# Swapping side chains on a minibinder for a BolA-like protein

The target is a BolA-like protein from Selaginella moellendorffii.

Target sequence: MASWSPSSVRCSPLPPKRLRHPVASVMERKIREKLGADNVVVKDAYGDGEYLSISVVASVFQGKSKIDRQKMVYKAVWDEVKYQEHVIEQIRMETPEEASGLEQTHL

Starting binder: MSEEEEEMEALIEALEELLSEEELKDLIEVLKDFQEMKEFLKKSGKGPSKAVKYVDRWQIQFLREVLEEKA

Predicted complex (target, then binder):
Amino acid sequence: MASWSPSSVRCSPLPPKRLRHPVASVMERKIREKLGADNVVVKDAYGDGEYLSISVVASVFQGKSKIDRQKMVYKAVWDEVKYQEHVIEQIRMETPEEASGLEQTHL
Amino acid sequence: MSEEEEEMEALIEALEELLSEEELKDLIEVLKDFQEMKEFLKKSGKGPSKAVKYVDRWQIQFLREVLEEKA
């Protein structure tokens, strides 16, 4: 919370950026709806709106292999990327437990 | 020559030894998905010139995670 500059020079008359890039918000909602995800965050990796980093937290991933998760995410994401011509740099696919660091793989 | 291509081939070879036939079919489907994405980006001509390279990096990271899961 403390790292981005609250200095007013660049944000003179306007409040802090109210939301991420509009494309990111729309994409987050659509991916969330398609996967039934608990949380989706889409970040603009380089600040140009072309390269996206996506984090998906969904309980539906519980008990699923990385291959199964990738299949699910690809179908949800590719429909959005194909029509919007964005490039995905990376995707994280975690359960709520994995995202919080509470889940332990024993053995 | 490309480090990405060499690493991808090595990861796939390792996974062929570890995965069942059903898991390999699923992996092949995912690999085709990545190839479709790269082909779309090449044909669109609108993306930055590095777009395919980023998909390759995503694919390599995915393969590493699958290998770690099985190892």

All structures and effects on binding described here come from computer prediction, not laboratory measurement.

## Leucine 19 to tryptophan, methionine 37 to valine, lysine 46 to arginine, tryptophan 58 to leucine

Do these swaps enhance predicted binding over the parent, meaning the best design so far? No, it is greatly diminished, and the candidate finds no reliable pose. The parent's Met37 rests on target Tyr74 and Trp78, and its Trp58 on target Ile88 and Ile91. Shrinking both may strip away hydrophobic contact, though no single swap can be blamed.

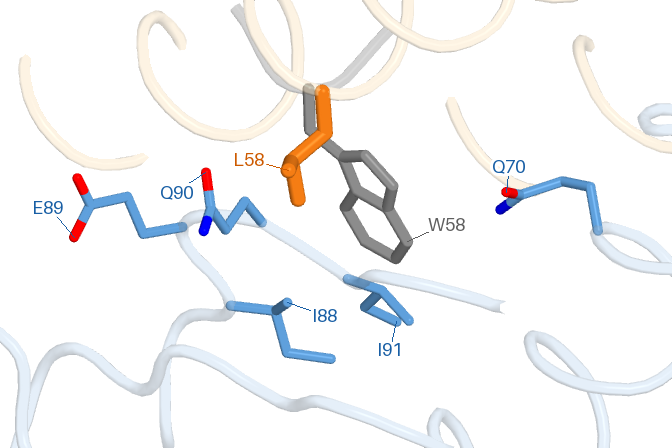
Tryptophan 58 to leucine, overlaid on the parent's pose near target Ile88 and Ile91, with the old side chain gray, the new one orange and target residues blue. Only one of the repeated predictions is pictured each time, with dashes for its possible hydrogen bonds; the text follows the consensus of the predictions, so the two can differ.

## Aspartate 26 to glycine, lysine 50 to arginine

Does this candidate match, exceed or fall short of the parent's predicted binding? It exceeds it and becomes the parent. On helix 2, Asp26 pairs with target Lys71 but also sits near the negative target Asp68. Glycine gives up both the attraction and the repulsion, perhaps a favorable trade. Arg50, like the lysine, only grazes target Tyr51, while binder Trp58 gains contact with target Glu89 and Gln90. Either swap could be responsible.

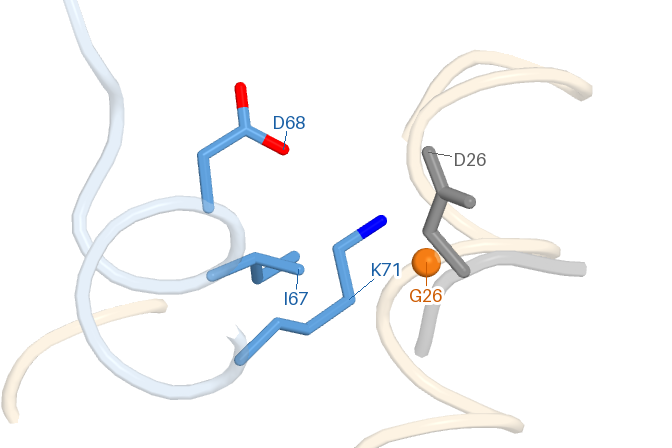
Aspartate 26 to glycine, beside target Ile67, Asp68 and Lys71.

## Valine 55 to isoleucine

Does valine 55 to isoleucine strengthen modelled binding? No, it gets far weaker, with no dependable pose. Val55, on helix 3, merely brushes target Val87 and Ile88, so the contacts do not explain such a loss.

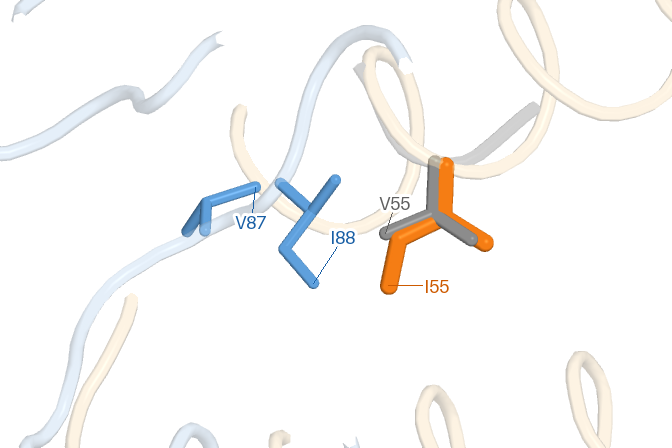
Valine 55 to isoleucine, overlaid on the parent's pose near target Val87 and Ile88.

## Alanine 10 to arginine, serine 44 to arginine, serine 49 to alanine, glutamine 61 to arginine

How would these swaps change the interaction? They are predicted to strengthen it, and all four carry forward. None of the old residues holds a steady target contact. Now Arg44, in a binder loop, forms a salt bridge with target Glu50, as binder Lys46 loses its own, and Arg61 skims target Glu89 and Gln90. Positions 10 and 49 stay out of contact. Positive charge plausibly suits these acidic loops, but no swap is tested alone.

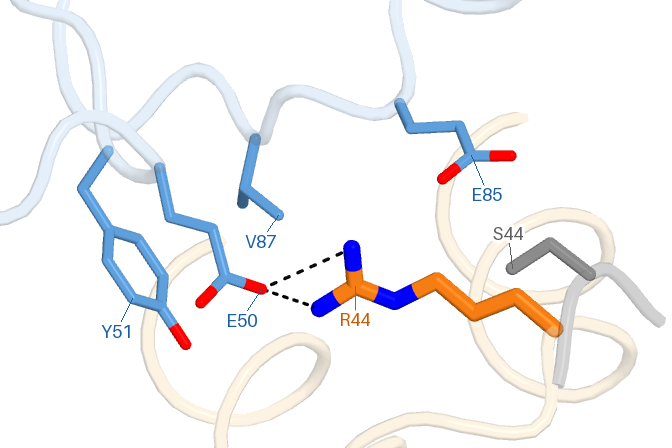
Serine 44 to arginine, with target Glu50, Tyr51, Glu85 and Val87.

## Glycine 26 to valine

Does glycine 26 to valine bring stronger predicted binding? No, binding weakens. Valine settles against target Ile67, which glycine hardly reaches, but binder Glu29 loses its packing on target Lys71 and binder Tyr54 leaves target Glu89. The added bulk may shift the binder enough to cost more than it gains.

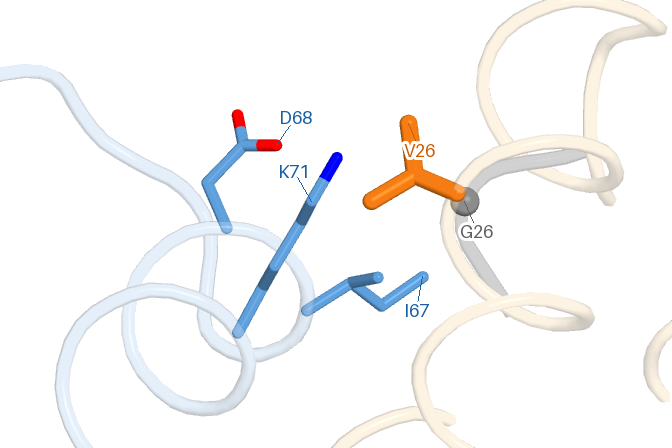
Glycine 26 to valine, beside target Ile67, Asp68 and Lys71.

## Methionine 37 to leucine, arginine 61 to leucine

Might this candidate be expected to bind more poorly? Yes, far more poorly. Met37 lies on target Tyr74 and Trp78, whereas Leu37 meets target Trp78, Val81 and Lys82. Binder Val30 and Phe34 both leave target Gln70, suggesting that helix 2 slides. Leu61 also removes a positive charge near target Glu89, so the blame may be shared.

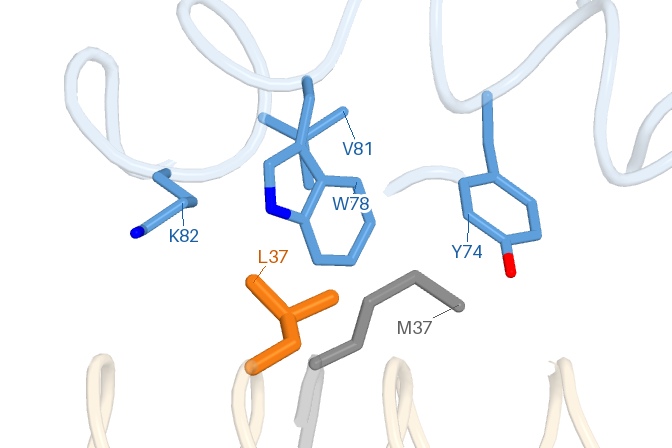
Methionine 37 to leucine, among target Tyr74, Trp78, Val81 and Lys82.

## Glutamate 69 to proline

Is predicted binding enhanced by glutamate 69 to proline? No, it drops sharply, and no convincing complex emerges. Glu69 lies against target Ser65 and Lys66 and hydrogen-bonds to that lysine's backbone. Proline's side chain cannot make this bond and may also distort the end of helix 3.

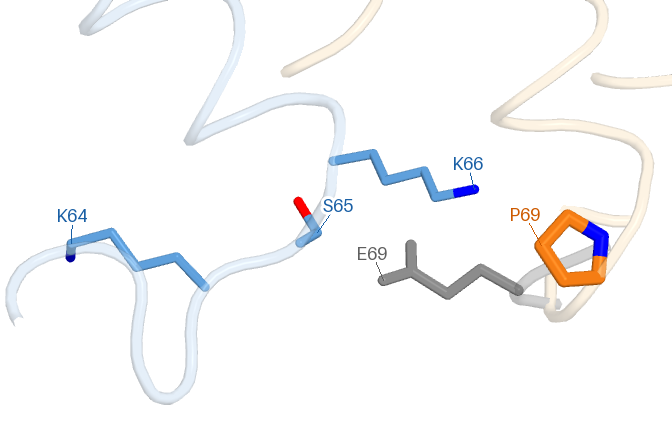
Glutamate 69 to proline, near target Lys64, Ser65 and Lys66.

## Glutamate 29 to aspartate, glutamate 69 to histidine

Does this pair retain, exceed or fall short of the parent's modelled binding? It falls far short, leaving the pose uncertain. The shorter aspartate may struggle to keep Glu29's salt bridge with target Lys71. Histidine lacks the carboxylate that seems to suit the backbone of target Lys66. Either loss could matter.

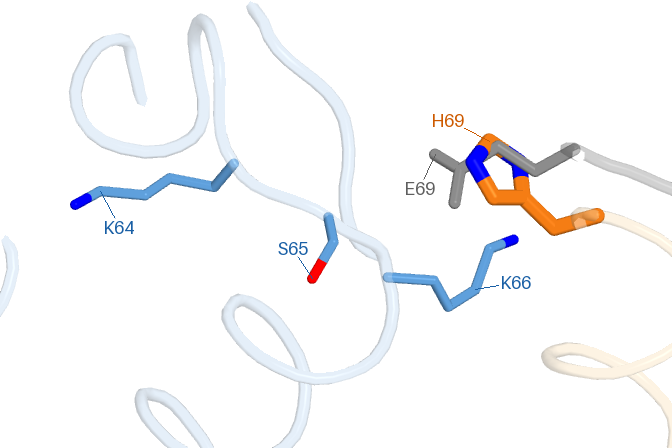
Glutamate 69 to histidine, near target Lys64, Ser65 and Lys66.

## Tyrosine 54 to tryptophan

Does tyrosine 54 to tryptophan strengthen predicted binding? No, it becomes much weaker. Tyr54, on helix 3, lies against target Tyr46, Tyr51 and Glu89, but tryptophan ends up on target Val81, His86 and Val87. Binder helix 2 also loses contacts with target Gln70, Lys71 and Tyr74. The larger ring apparently forces a different fit.

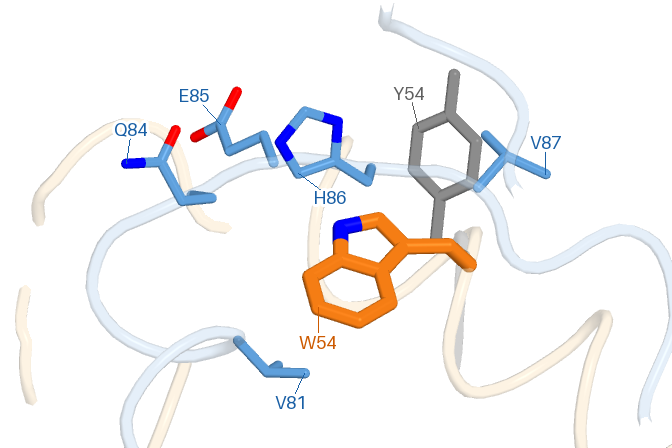
Tyrosine 54 to tryptophan, with the old binder laid onto the new pose near target Val81, His86 and Val87.

## Tyrosine 54 to alanine

How would tyrosine 54 to alanine change the interaction? It is predicted to strengthen it, giving a new parent. Of the tyrosine's partners, alanine keeps only target Tyr51. However, binder Arg50 gains a salt bridge with target Asp48, and the backbone of binder Ala51 hydrogen-bonds to target Tyr51. A small residue probably lets its neighbors approach, which also fits the tryptophan result.

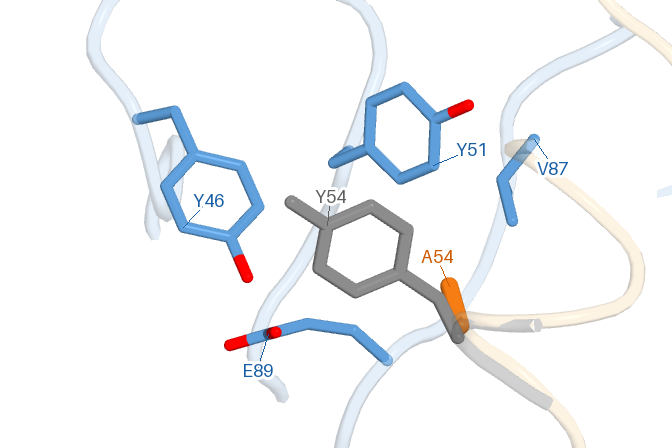
Tyrosine 54 to alanine, with target Tyr46, Tyr51, Val87 and Glu89.

## Leucine 27 to threonine, arginine 50 to alanine, alanine 54 to serine, phenylalanine 62 to histidine

Do these swaps bring stronger computed binding? No, it weakens severely, with no trustworthy pose. Losing Arg50 removes the bridge to target Asp48. The other swaps add polarity where the binder meets the target, notably at Phe62, which covers target Lys66, Ile67 and Gln70. Their effects cannot be separated.

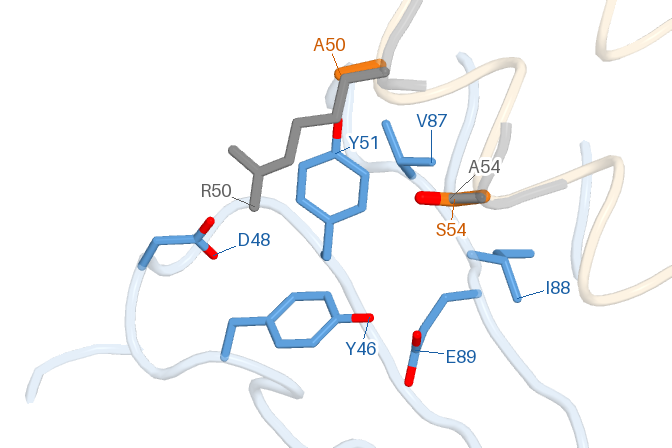
Alanine 54 to serine and arginine 50 to alanine, overlaid on the parent's pose near target Asp48 and Tyr51.

## Tryptophan 58 to asparagine

Might tryptophan 58 to asparagine be expected to bind more poorly? Yes, poorer binding is expected. Tryptophan spreads from helix 3 across target Ile88, Glu89, Gln90 and Ile91, while asparagine makes only glancing contact. This stretch seems to want a broad, largely nonpolar surface.

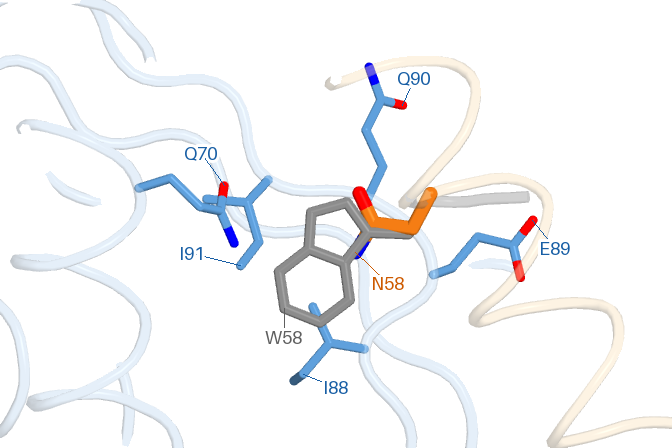
Tryptophan 58 to asparagine, facing target Ile88, Glu89, Gln90 and Ile91.

## Aspartate 33 to methionine, tryptophan 58 to asparagine

Is modelled binding enhanced by this pair? No, it is diminished. Met33 extends the aspartate's contact with target Tyr74 to Lys75 and Trp78, and Asn58 hydrogen-bonds to target Tyr74 and the Ile88 backbone. Yet binder Phe34 leaves target Gln70, and binder Phe40 leaves target Trp78. The new contacts apparently cannot replace the lost aromatic packing.

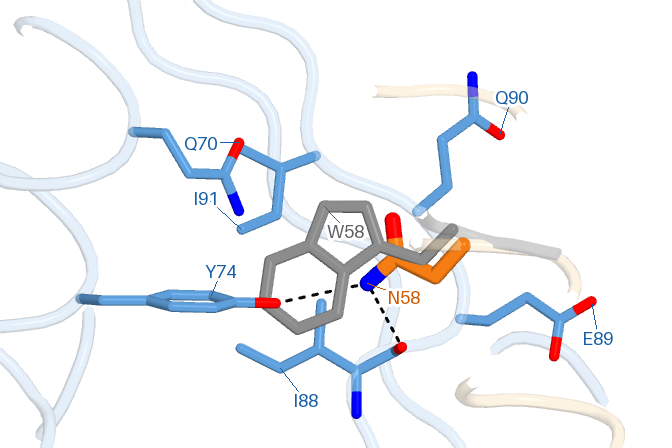
Tryptophan 58 to asparagine, with target Tyr74, Ile88 and Glu89.

## Aspartate 33 to alanine, arginine 44 to glutamine, alanine 51 to tyrosine, alanine 54 to lysine

Does this candidate match, exceed or fall short of the parent's predicted binding? It falls short. Ala33 still touches target Tyr74, but Gln44 loses the arginine's links to target Glu50 and the Glu85 backbone. With larger residues at binder positions 51 and 54, the backbone bond to target Tyr51 disappears, as does binder Arg50's bridge to target Asp48. Crowding and lost charge pairing may both contribute.

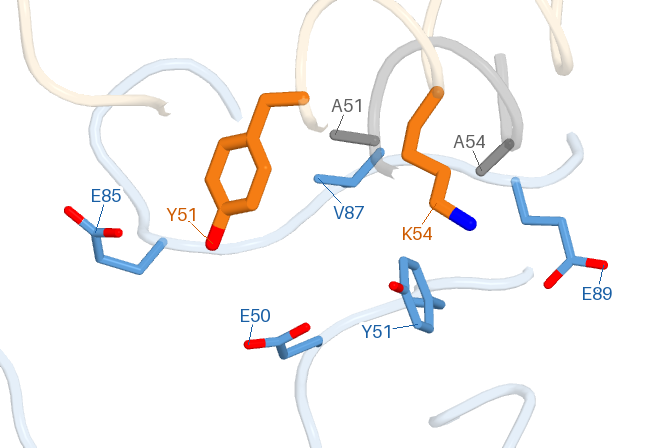
Alanine 54 to lysine and alanine 51 to tyrosine, near target Tyr51 and Val87.

## Phenylalanine 40 to leucine, arginine 61 to phenylalanine, phenylalanine 62 to isoleucine, glutamate 69 to methionine

Do these swaps strengthen predicted binding? No, it gets far weaker, and the binder has no clear placement. In the parent, Phe40 rests on target Trp78 and Lys82, Arg61 on target Gln90, and Phe62 and Glu69 around target Lys66. The replacements are all hydrophobic, which suggests that hydrophobicity alone cannot stand in for shape and hydrogen bonding.

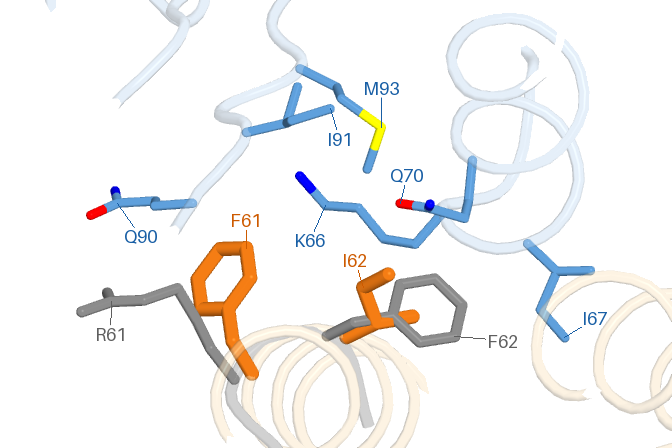
Phenylalanine 62 to isoleucine and arginine 61 to phenylalanine, overlaid on the parent's pose near target Lys66, Ile67, Gln70 and Gln90.

## Valine 55 to leucine, tryptophan 58 to asparagine

How would this pair change the interaction? It is predicted to weaken it. Leu55 presses on target Val87, which valine only brushes, and Asn58 bonds to the target's Ile88 backbone. But the tryptophan's broad coverage is gone, and binder Phe34 and Phe40 again lose packing on the target.

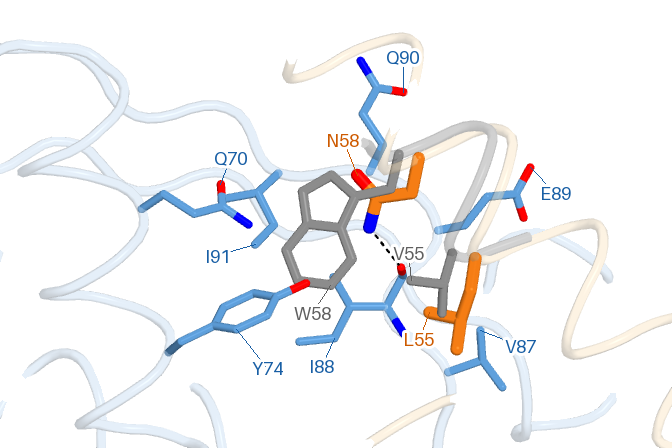
Tryptophan 58 to asparagine and valine 55 to leucine, near target Val87, Ile88 and Glu89.

## Isoleucine 28 to aspartate, lysine 32 to glutamate, leucine 41 to alanine, tryptophan 58 to asparagine

Do these swaps bring stronger modelled binding? No, binding weakens. Binder positions 28 and 32 have no steady target contact before or after, while Ala41 gives up the leucine's hold on target Val87. Asn58 again bonds to the target's Ile88 backbone, but since that swap is unfavorable alone, it may account for much of the loss.

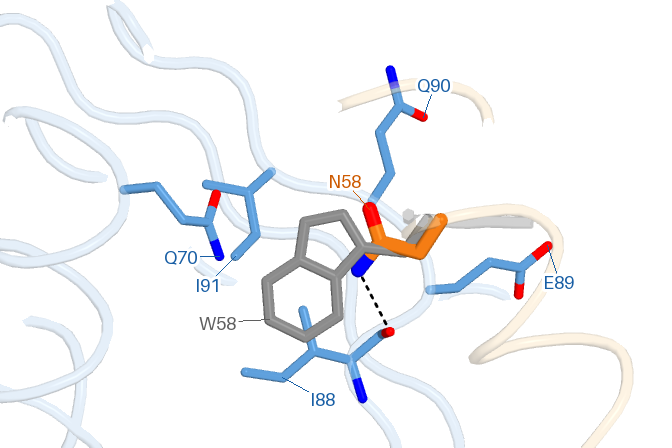
Tryptophan 58 to asparagine, beside target Ile88 and Glu89.

## What this target wants

The best design is the parent produced by tyrosine 54 to alanine, which also carries Arg10, Gly26, Arg44, Ala49, Arg50 and Arg61. It is predicted to bind far better than the starting binder, with a confidently modelled interface.

Final binder: MSEEEEEMERLIEALEELLSEEELKGLIEVLKDFQEMKEFLKKRGKGPARAVKAVDRWQIRFLREVLEEKA

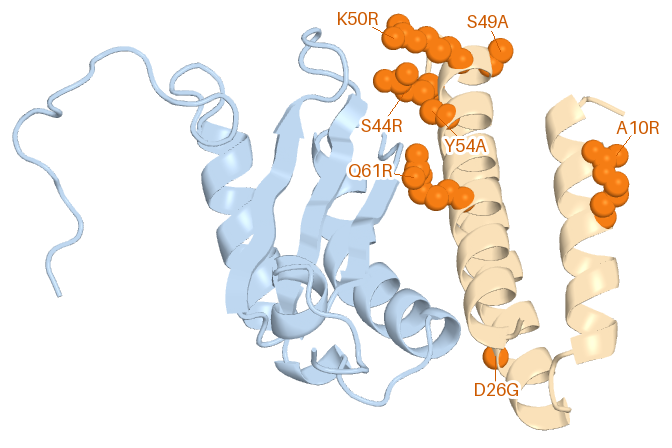
The whole final complex, with the target pale blue, the binder pale orange and side chains that differ from the start as orange spheres.

The predictions favor large nonpolar side chains at the center of the interface. Binder Trp58 covers target Ile88 through Ile91, binder Phe34 and Phe62 meet target Gln70, and binder Met37 and Phe40 share target Trp78. Of these, only Trp58 is tested alone.

Around that center, they favor matched charges and hydrogen bonds: binder Glu29 with target Lys71, binder Glu69 with the target's Lys66 backbone, and binder Arg44 and Arg50 with target Glu50 and Asp48, respectively.

They also favor leaving room, with glycine at binder position 26 and alanine at 54. The swaps to avoid are those that add bulk at 26, 54 or 55, put proline at 69, or trade the ring of Trp58 for a small polar group.